# Minibinder variants against a bacterial VanZ-like domain protein

A lone tryptophan marked the binding site on this bacterial VanZ-like domain-containing protein, a largely helical surface of hydrophobic side chains interspersed with lysines. The starting design was a helical minibinder of 83 residues. All structures and binding outcomes here were predicted by computer, not measured.

Target sequence: MSEDKLLFSINYWLPVFFWMGVIFYLSGQPDLSSGLPHFYDWVLRKAAHITEYFILTFLLARALSRNFNPKKALLLSAIIALTYAFSDEYHQTFIYGRLGSIKDIGIDGIGIISAIYYRKDAK

Starting binder sequence: PSLSDYTPAEIIAKLMNGDLTKKQSNEFKKIAGTAFLDASEAPLKAMMKNPNLSEEDKATAVALGKFIDAMRALMEELLAEDQ

Predicted structure:
């Protein structure tokens, strides 16, 4: 028997909200220094940013596909993810006093663009 | 009925439950897409007013602004296809 429509809604949207919480938590951490040289720490931080927003865009597109065709769901998911990147950076600026890093938003954008490119094979 | 007849909480509930009609879905795309793009563009423009912005940060802000413009244009094109 089909599950309740509400349970389906939770199943699609819960991962989105969970992942947004993960992003928010990680952005609130000052440094995840592992004792590695600065170059490797820098690379891991940038990779984390790209991965975070790639996954967010995918999860949003998955959730929005219930209401929109894949093309429109992906566009709207990318728009929402970009907005979240700006809001997360703005929040960090307020907490830490300065240095909203436009470069971090640019790197987050690479993750979003990568998700868009990946979906080129979806209809 | 138009989405303007509902509270934001009711609209979110309809979205999460998949209860939007085709008309309401089209309205949501336009309203939400525009609002999110405006919310991204406003802090970007504020950052561009900072005279101490490095050349790299300025170039990144310009690129992000062009990306937002492209997304806005694509959204309007897709909304026009539904008309």
């Amino acid at each position: 028997m089909s599950e309740d429509k509400l349970l389906f809604s939770i199943n699609y949207w819960l991962p989105v909200f969970f992942w947004m919480g993960v992003i928010f938590y990680l952005s609130g951490q000052p440094d995840l220094s592992s004792g590695l040289p600065h170059f490797y720490d820098w690379v891991l931080r940038k990779a984390a940013h790209i991965t975070e927003y790639f996954i967010l865009t995918f999860l949003l597109a998955r959730a929005l596909s219930r209401n929109f065709n894949p093309k429109k769901a992906l566009l709207l998911s990318a728009i929402i993810a970009l907005t979240y990147a700006f809001s997360d950076e703005y929040h960090q600026t307020f907490i830490y006093g300065r240095l909203g890093s436009i470069k971090d938003i640019g790197i987050d954008g690479i993750g979003i663009i990568s998700a868009i490119y990946y979906r080129k094979d979806a209809k | 009925p138009s989405l303007s007849d509902y509270t934001p909480a009711e609209i979110i509930a309809k979205l999460m439950n998949g209860d939007l009609t085709k008309k309401q879905s089209n309205e949501f795309k336009k309203i939400a897409g525009t609002a999110f793009l405006d919310a991204s563009e406003a802090p970007l423009k504020a950052m561009m007013k900072n005279p101490n912005l490095s050349e790299e940060d300025k170039a990144t802000a310009v690129a992000l602004g062009k990306f937002i413009d492209a997304m806005r244009a694509l959204m309007e094109e897709l909304l026009a296809e539904d008309q």

Every substitution was made in the binder, and each variant was built on the current lead, initially the starting design.

## G18R/E56Y/M71E

Were the binder to take on G18R/E56Y/M71E, the predicted result would be a loss of binding. Loop residue G18 had only grazed target R66 and N67. In helix 3, E56 had formed a salt bridge with target K103, and M71 had rested against target A78 and I79. No reliable pose emerged, but losing the ion pair and putting a charge on a nonpolar patch were both plausible costs.

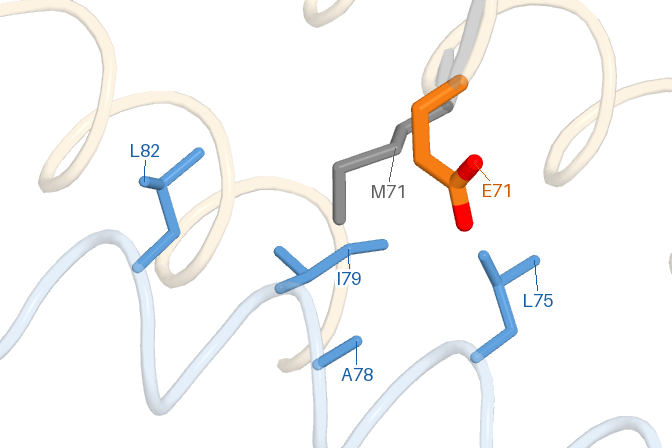
M71E laid onto the earlier pose, with the old side chain gray, the new one orange and target L75, A78, I79 and L82 blue. Here and below, any dashes link polar atoms that lie close in one sampled model; the description keeps to bonds found in a majority of the models.

## N17D/D19Y/I68Y

Under N17D/D19Y/I68Y, computed affinity went down. N17 had hydrogen-bonded to target S9, D19 had paired with target K5, and I68 had touched target L82. Tyrosine could not preserve the salt bridge, though the variant's placement was too uncertain to reveal a cause.

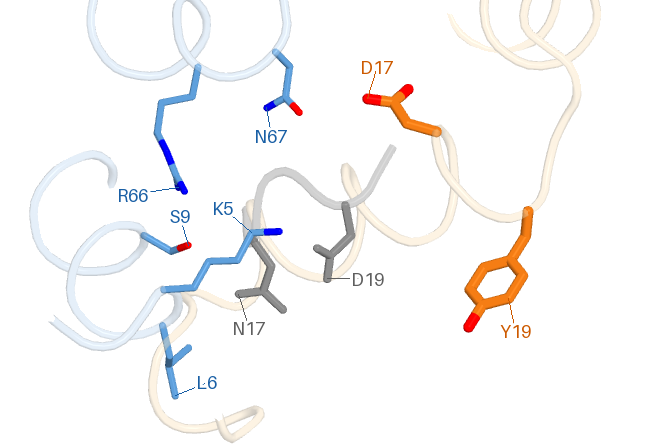
N17D/D19Y laid onto the earlier pose, near target K5, L6, S9, R66 and N67.

## F36W

Bearing F36W, the binder was predicted to bind less strongly. In helix 2, F36 had nestled against target I79, I80 and T83, with a backbone hydrogen bond to T83. The variant had no dependable pose, perhaps because the indole was too large for this spot.

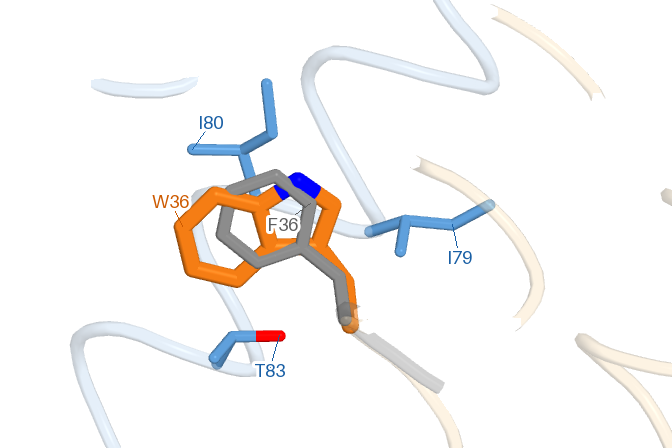
F36W beside target I79, I80 and T83.

## M16L

Once M16L was introduced, binding was expected to decrease relative to the current lead. In helix 1, M16 had lain against target W13 while its backbone hydrogen-bonded to target S9 and R66. The new complex could not be modelled confidently. Leucine is also hydrophobic, so its shorter, branched shape may have been the difficulty.

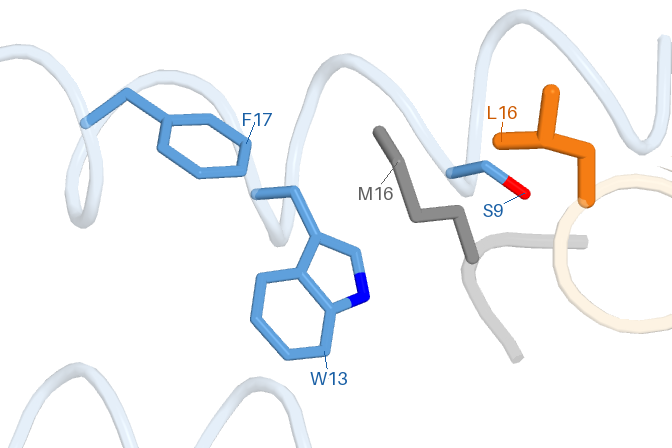
M16L laid onto the earlier pose, with target S9, W13 and F17.

## I68N/L78A/D82M

Following I68N/L78A/D82M, the modelled complex was less stable. Along helix 3, I68 had met target L82, L78 had leaned on target K71 and K72, and D82 had formed a salt bridge with that same K72. The pose was unresolved, but removing nonpolar surface and a complementary charge could each have hurt.

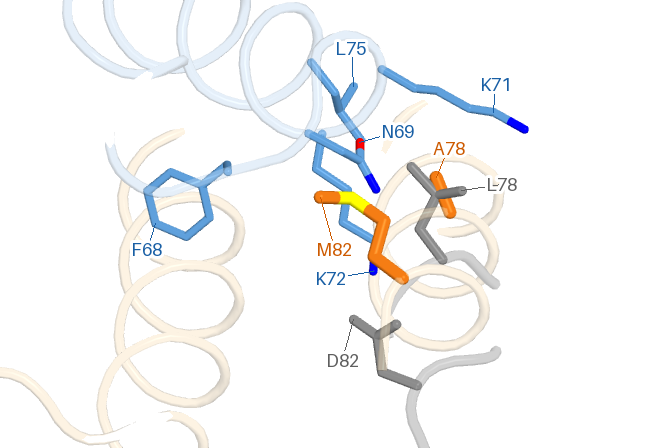
L78A/D82M laid onto the earlier pose, near target F68, K71, K72 and L75.

## M16Q/L74S/M75I

According to the prediction, M16Q/L74S/M75I bound worse than the current lead. Polar side chains replaced M16, beside target W13, and L74, beside target L75. Binder M75 had merely brushed target L75 and I79. Glutamine may have suited the tryptophan poorly, although no trustworthy pose supported that reading.

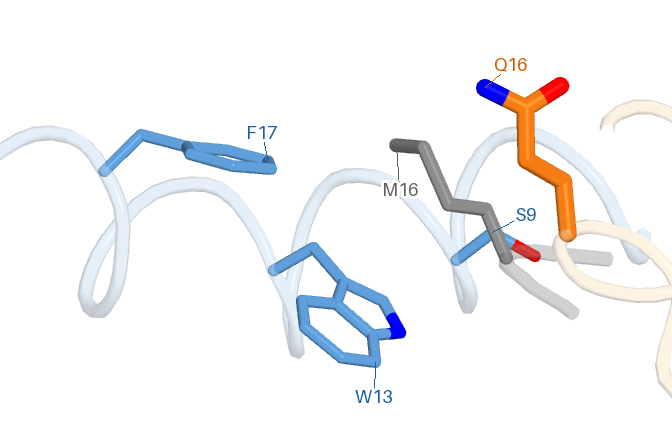
M16Q laid onto the earlier pose, with target S9, W13 and F17.

## P43M

When the binder took on P43M, the predicted result was a large improvement in binding. Proline in helix 2 had contacted target F86, while methionine also reached target S87. Binder M47, N50 and L53 gained contacts with target I105, L99 and I102, respectively, while binder K29, L64 and I68 lost theirs with target F68, I102 and L82.

Proline lacks the backbone NH that a helix uses for hydrogen bonding, so methionine may have both regularized the helix and extended its reach. This variant became the current lead.

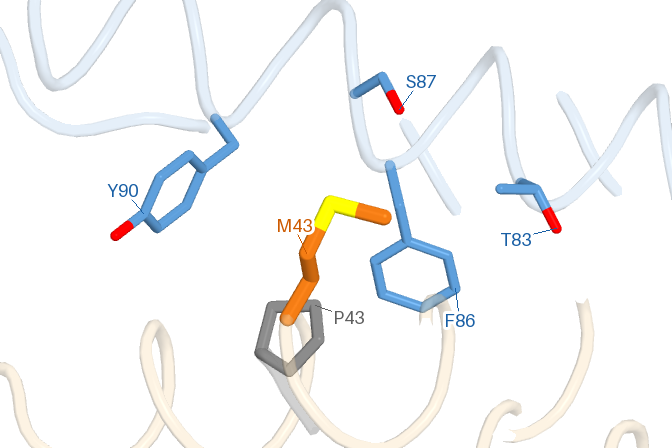
P43M beside target T83, F86, S87 and Y90.

## F36M

Under F36M, predicted affinity held roughly steady. Methionine preserved the packing with target I79, I80 and T83, along with the backbone hydrogen bond. Elsewhere, M16 picked up target F17 and F28 left target F68. An aromatic ring appeared unnecessary at position 36, but the current lead stayed unchanged.

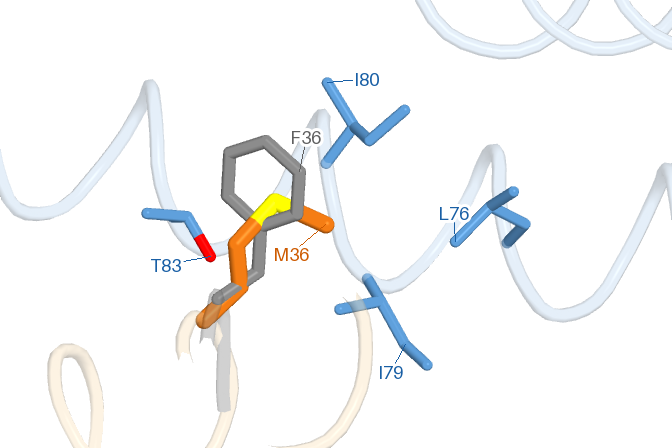
F36M beside target L76, I79, I80 and T83.

## L15M/L44F/F67K

Bearing L15M/L44F/F67K, the binder was computed to bind far less strongly. L15 had sat against target W13, L44 against target F86, and F67 against target L82 and I113. Lysine on that last, greasy patch was a likely liability, but the variant gave no credible pose and the substitutions were not separated.

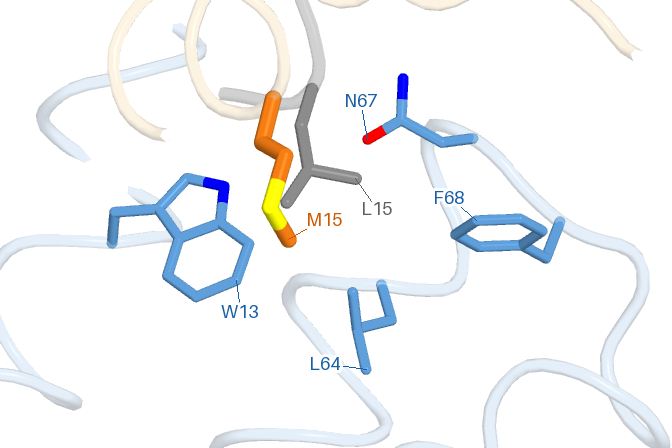
L15M beside target W13, L64, N67 and F68.

## L15F/D19E/L64I

Once L15F/D19E/L64I was in place, binding was expected to fall far below that of the current lead. F15 kept leucine's contact with target W13 and added packing with target L64, N67 and F68. E19 retained the salt bridge to target K5, and I64 still met target F86 and I105.

However, binder L20 and S25 lost their hydrogen bonds to target N67. The larger ring may have disturbed that network, although the contacts did not clearly explain so large a drop.

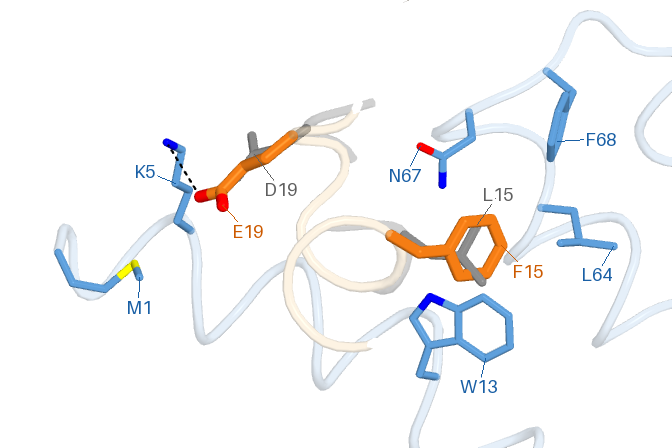
L15F/D19E near target K5, W13, L64, N67 and F68.

## M16L/F28Y/A61F

Following M16L/F28Y/A61F, the predicted complex was far less stable. M16L had already been unfavorable alone. F28Y added a hydroxyl where phenylalanine had met target F68 and L76, and A61F added bulk where alanine had touched target I102. With no well-defined pose, their contributions remained unknown.

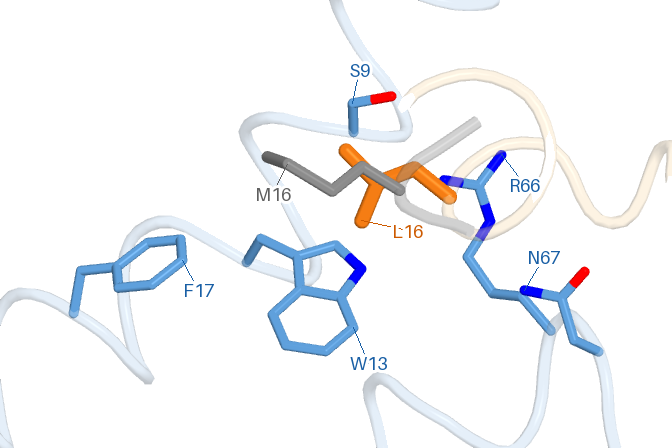
M16L laid onto the earlier pose, with target S9, W13, F17, R66 and N67.

## D19Q/D57Y/L64Y

According to the prediction, D19Q/D57Y/L64Y bound far worse than the current lead. D19 had paired with target K5, while D57 had touched target I102 and hydrogen-bonded to the backbone of target K103. Binder L64 had fitted against target F86 and I105. The variant could not be placed reliably; lost polar interactions and crowding were both possible reasons.

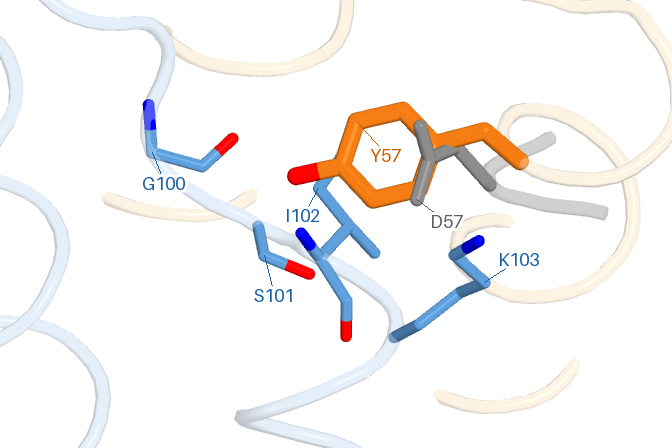
D57Y laid onto the earlier pose, near target G100, S101, I102 and K103.

## F36Y/L64Y/L78Y

Were the binder to adopt F36Y/L64Y/L78Y, the expected result would be a large loss of binding. The original side chains had met target I79, F86 and K72, respectively, among other residues. No convincing pose was found. Tyrosine's size, or the cost of burying its hydroxyl, may have been responsible.

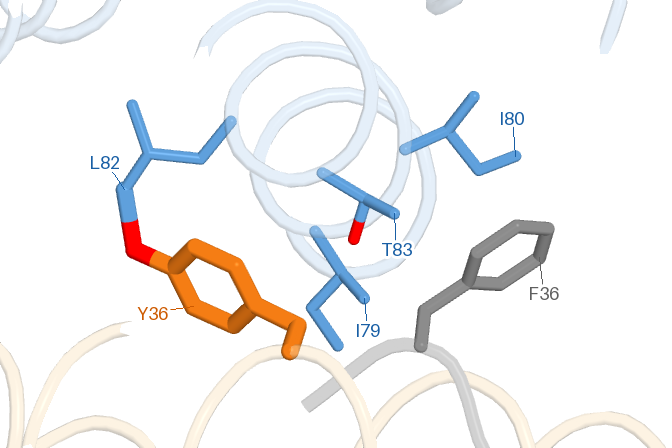
F36Y beside target I79, I80, L82 and T83.

## M16F/F36M/M71L

Under M16F/F36M/M71L, computed affinity went up. F16 kept methionine's interactions, added packing with target S9 and I10, and gained a backbone hydrogen bond to target W13. M36 reproduced phenylalanine's contacts. L71 held target L75 and I79 but gave up A78 and L82, while binder F28 and A61 lost contact with target F68 and I102.

Since F36M alone had been about neutral, a flat ring beside the tryptophan was an appealing explanation, though M71L could also have contributed. All three substitutions passed into the current lead.

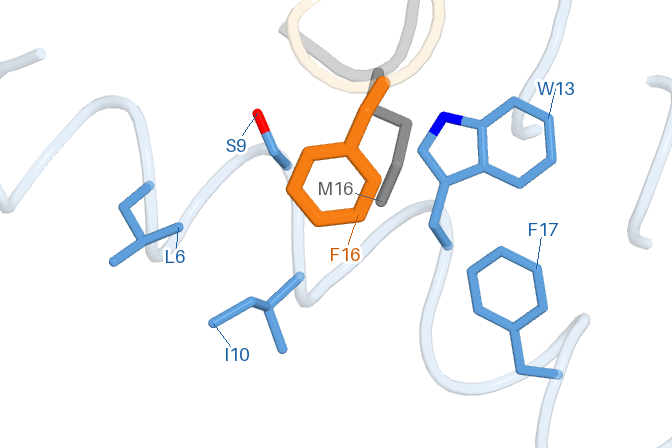
M16F beside target L6, S9, I10, W13 and F17.

## D19Y/M36S/L37Y

Bearing D19Y/M36S/L37Y, the binder was modelled as binding less strongly. Y19 exchanged the salt bridge with target K5 for simple packing. S36 kept target I79 and the backbone hydrogen bond, but no longer packed against target I80 or T83. Y37 met target I79 as leucine had. Contacts regained elsewhere with target F68 and I102 apparently did not offset the losses, which included the hydrogen bond from binder N26 to target K72.

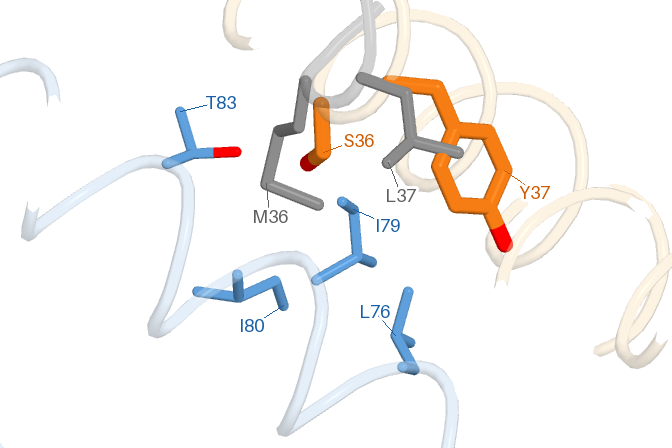
M36S/L37Y beside target L76, I79, I80 and T83.

## K29L/L74E/M75D

Once K29L/L74E/M75D was introduced, binding was expected to increase relative to the current lead. K29 in helix 2 had lain against the like-charged target K72. Leucine kept that contact and also reached target L75 and L76. Binder E74 and D75 still touched target L75, F28 recovered target F68, and S25 lost its hydrogen bond to target N67.

Relieved repulsion, broader hydrophobic contact and added negative charge near the target's lysines could all have helped. The variant became the current lead.

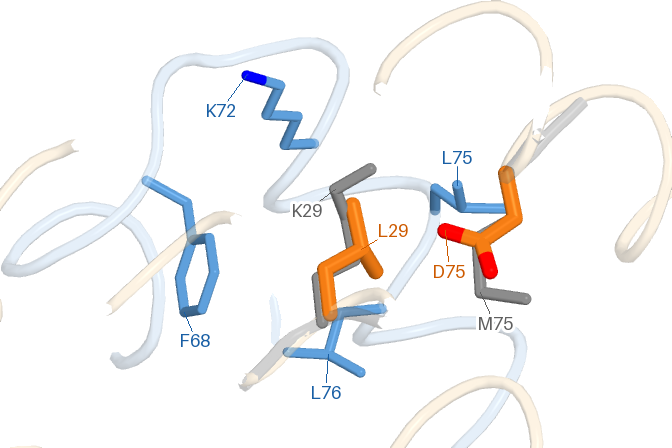
K29L/M75D beside target F68, K72, L75 and L76.

## T7S/S25A/M48L

Following T7S/S25A/M48L, the predicted complex was about equally stable. Before and after, binder position 7 made no lasting target contact, position 25 rested on target F68, and position 48 only skimmed target I102. These substitutions were not carried forward.

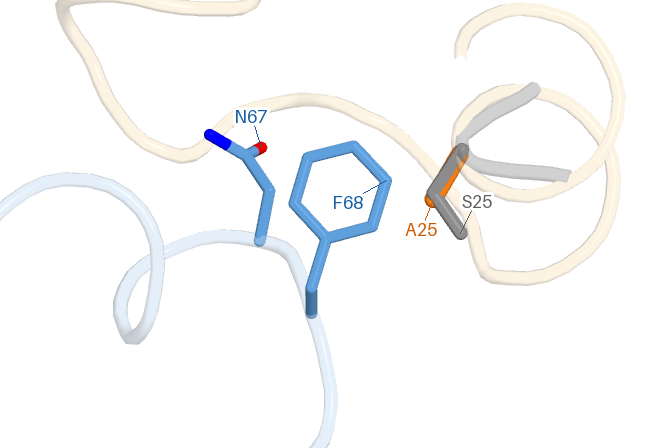
S25A beside target N67 and F68.

## M16F/K29L/F36M/P43M/M71L/L74E/M75D

The best design overall combined these substitutions and was predicted to bind far better than the start, with a confidently modelled interface.

Final binder sequence: PSLSDYTPAEIIAKLFNGDLTKKQSNEFLKIAGTAMLDASEAMLKAMMKNPNLSEEDKATAVALGKFIDALRAEDEELLAEDQ

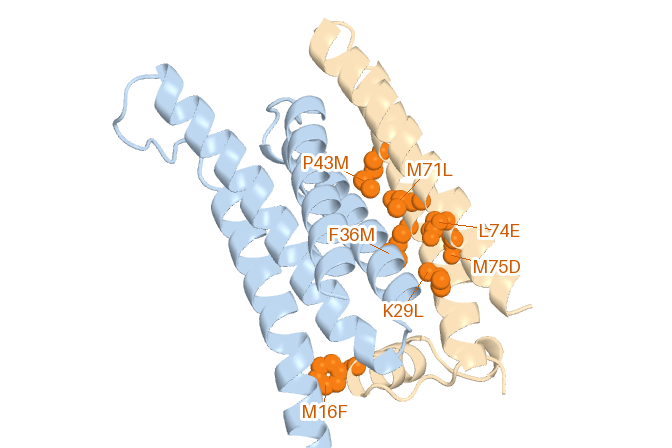
The whole final complex, with the target pale blue, the binder pale orange and side chains that differ from the start as orange spheres.

## What the predictions favored

The predictions favored well-fitted hydrophobic side chains along the target's helices. The clearest case was methionine in place of proline at binder position 43, which finally contacted target F86, S87 and Y90. Position 36, facing target I79, I80 and T83, accepted phenylalanine or methionine. Phenylalanine at 16, against target W13, and leucine at 29, against target K72, L75 and L76, were favored only as parts of combinations.

Every lead kept nonpolar residues at binder positions 15, 28, 44, 64, 67, 71 and 78. Each also kept D19, D57 and D82, whose final partners were target K5, the K103 backbone and K72. Acidic side chains were accommodated at binder positions 74 and 75.

The predictions argued directly against tryptophan at 36 and leucine at 16. Less directly, the combined variants argued against charges at 67 or 71, serine or tyrosine at 36, aromatic bulk at 15, 57, 61 or 64, and removing the acids that paired with the target's lysines.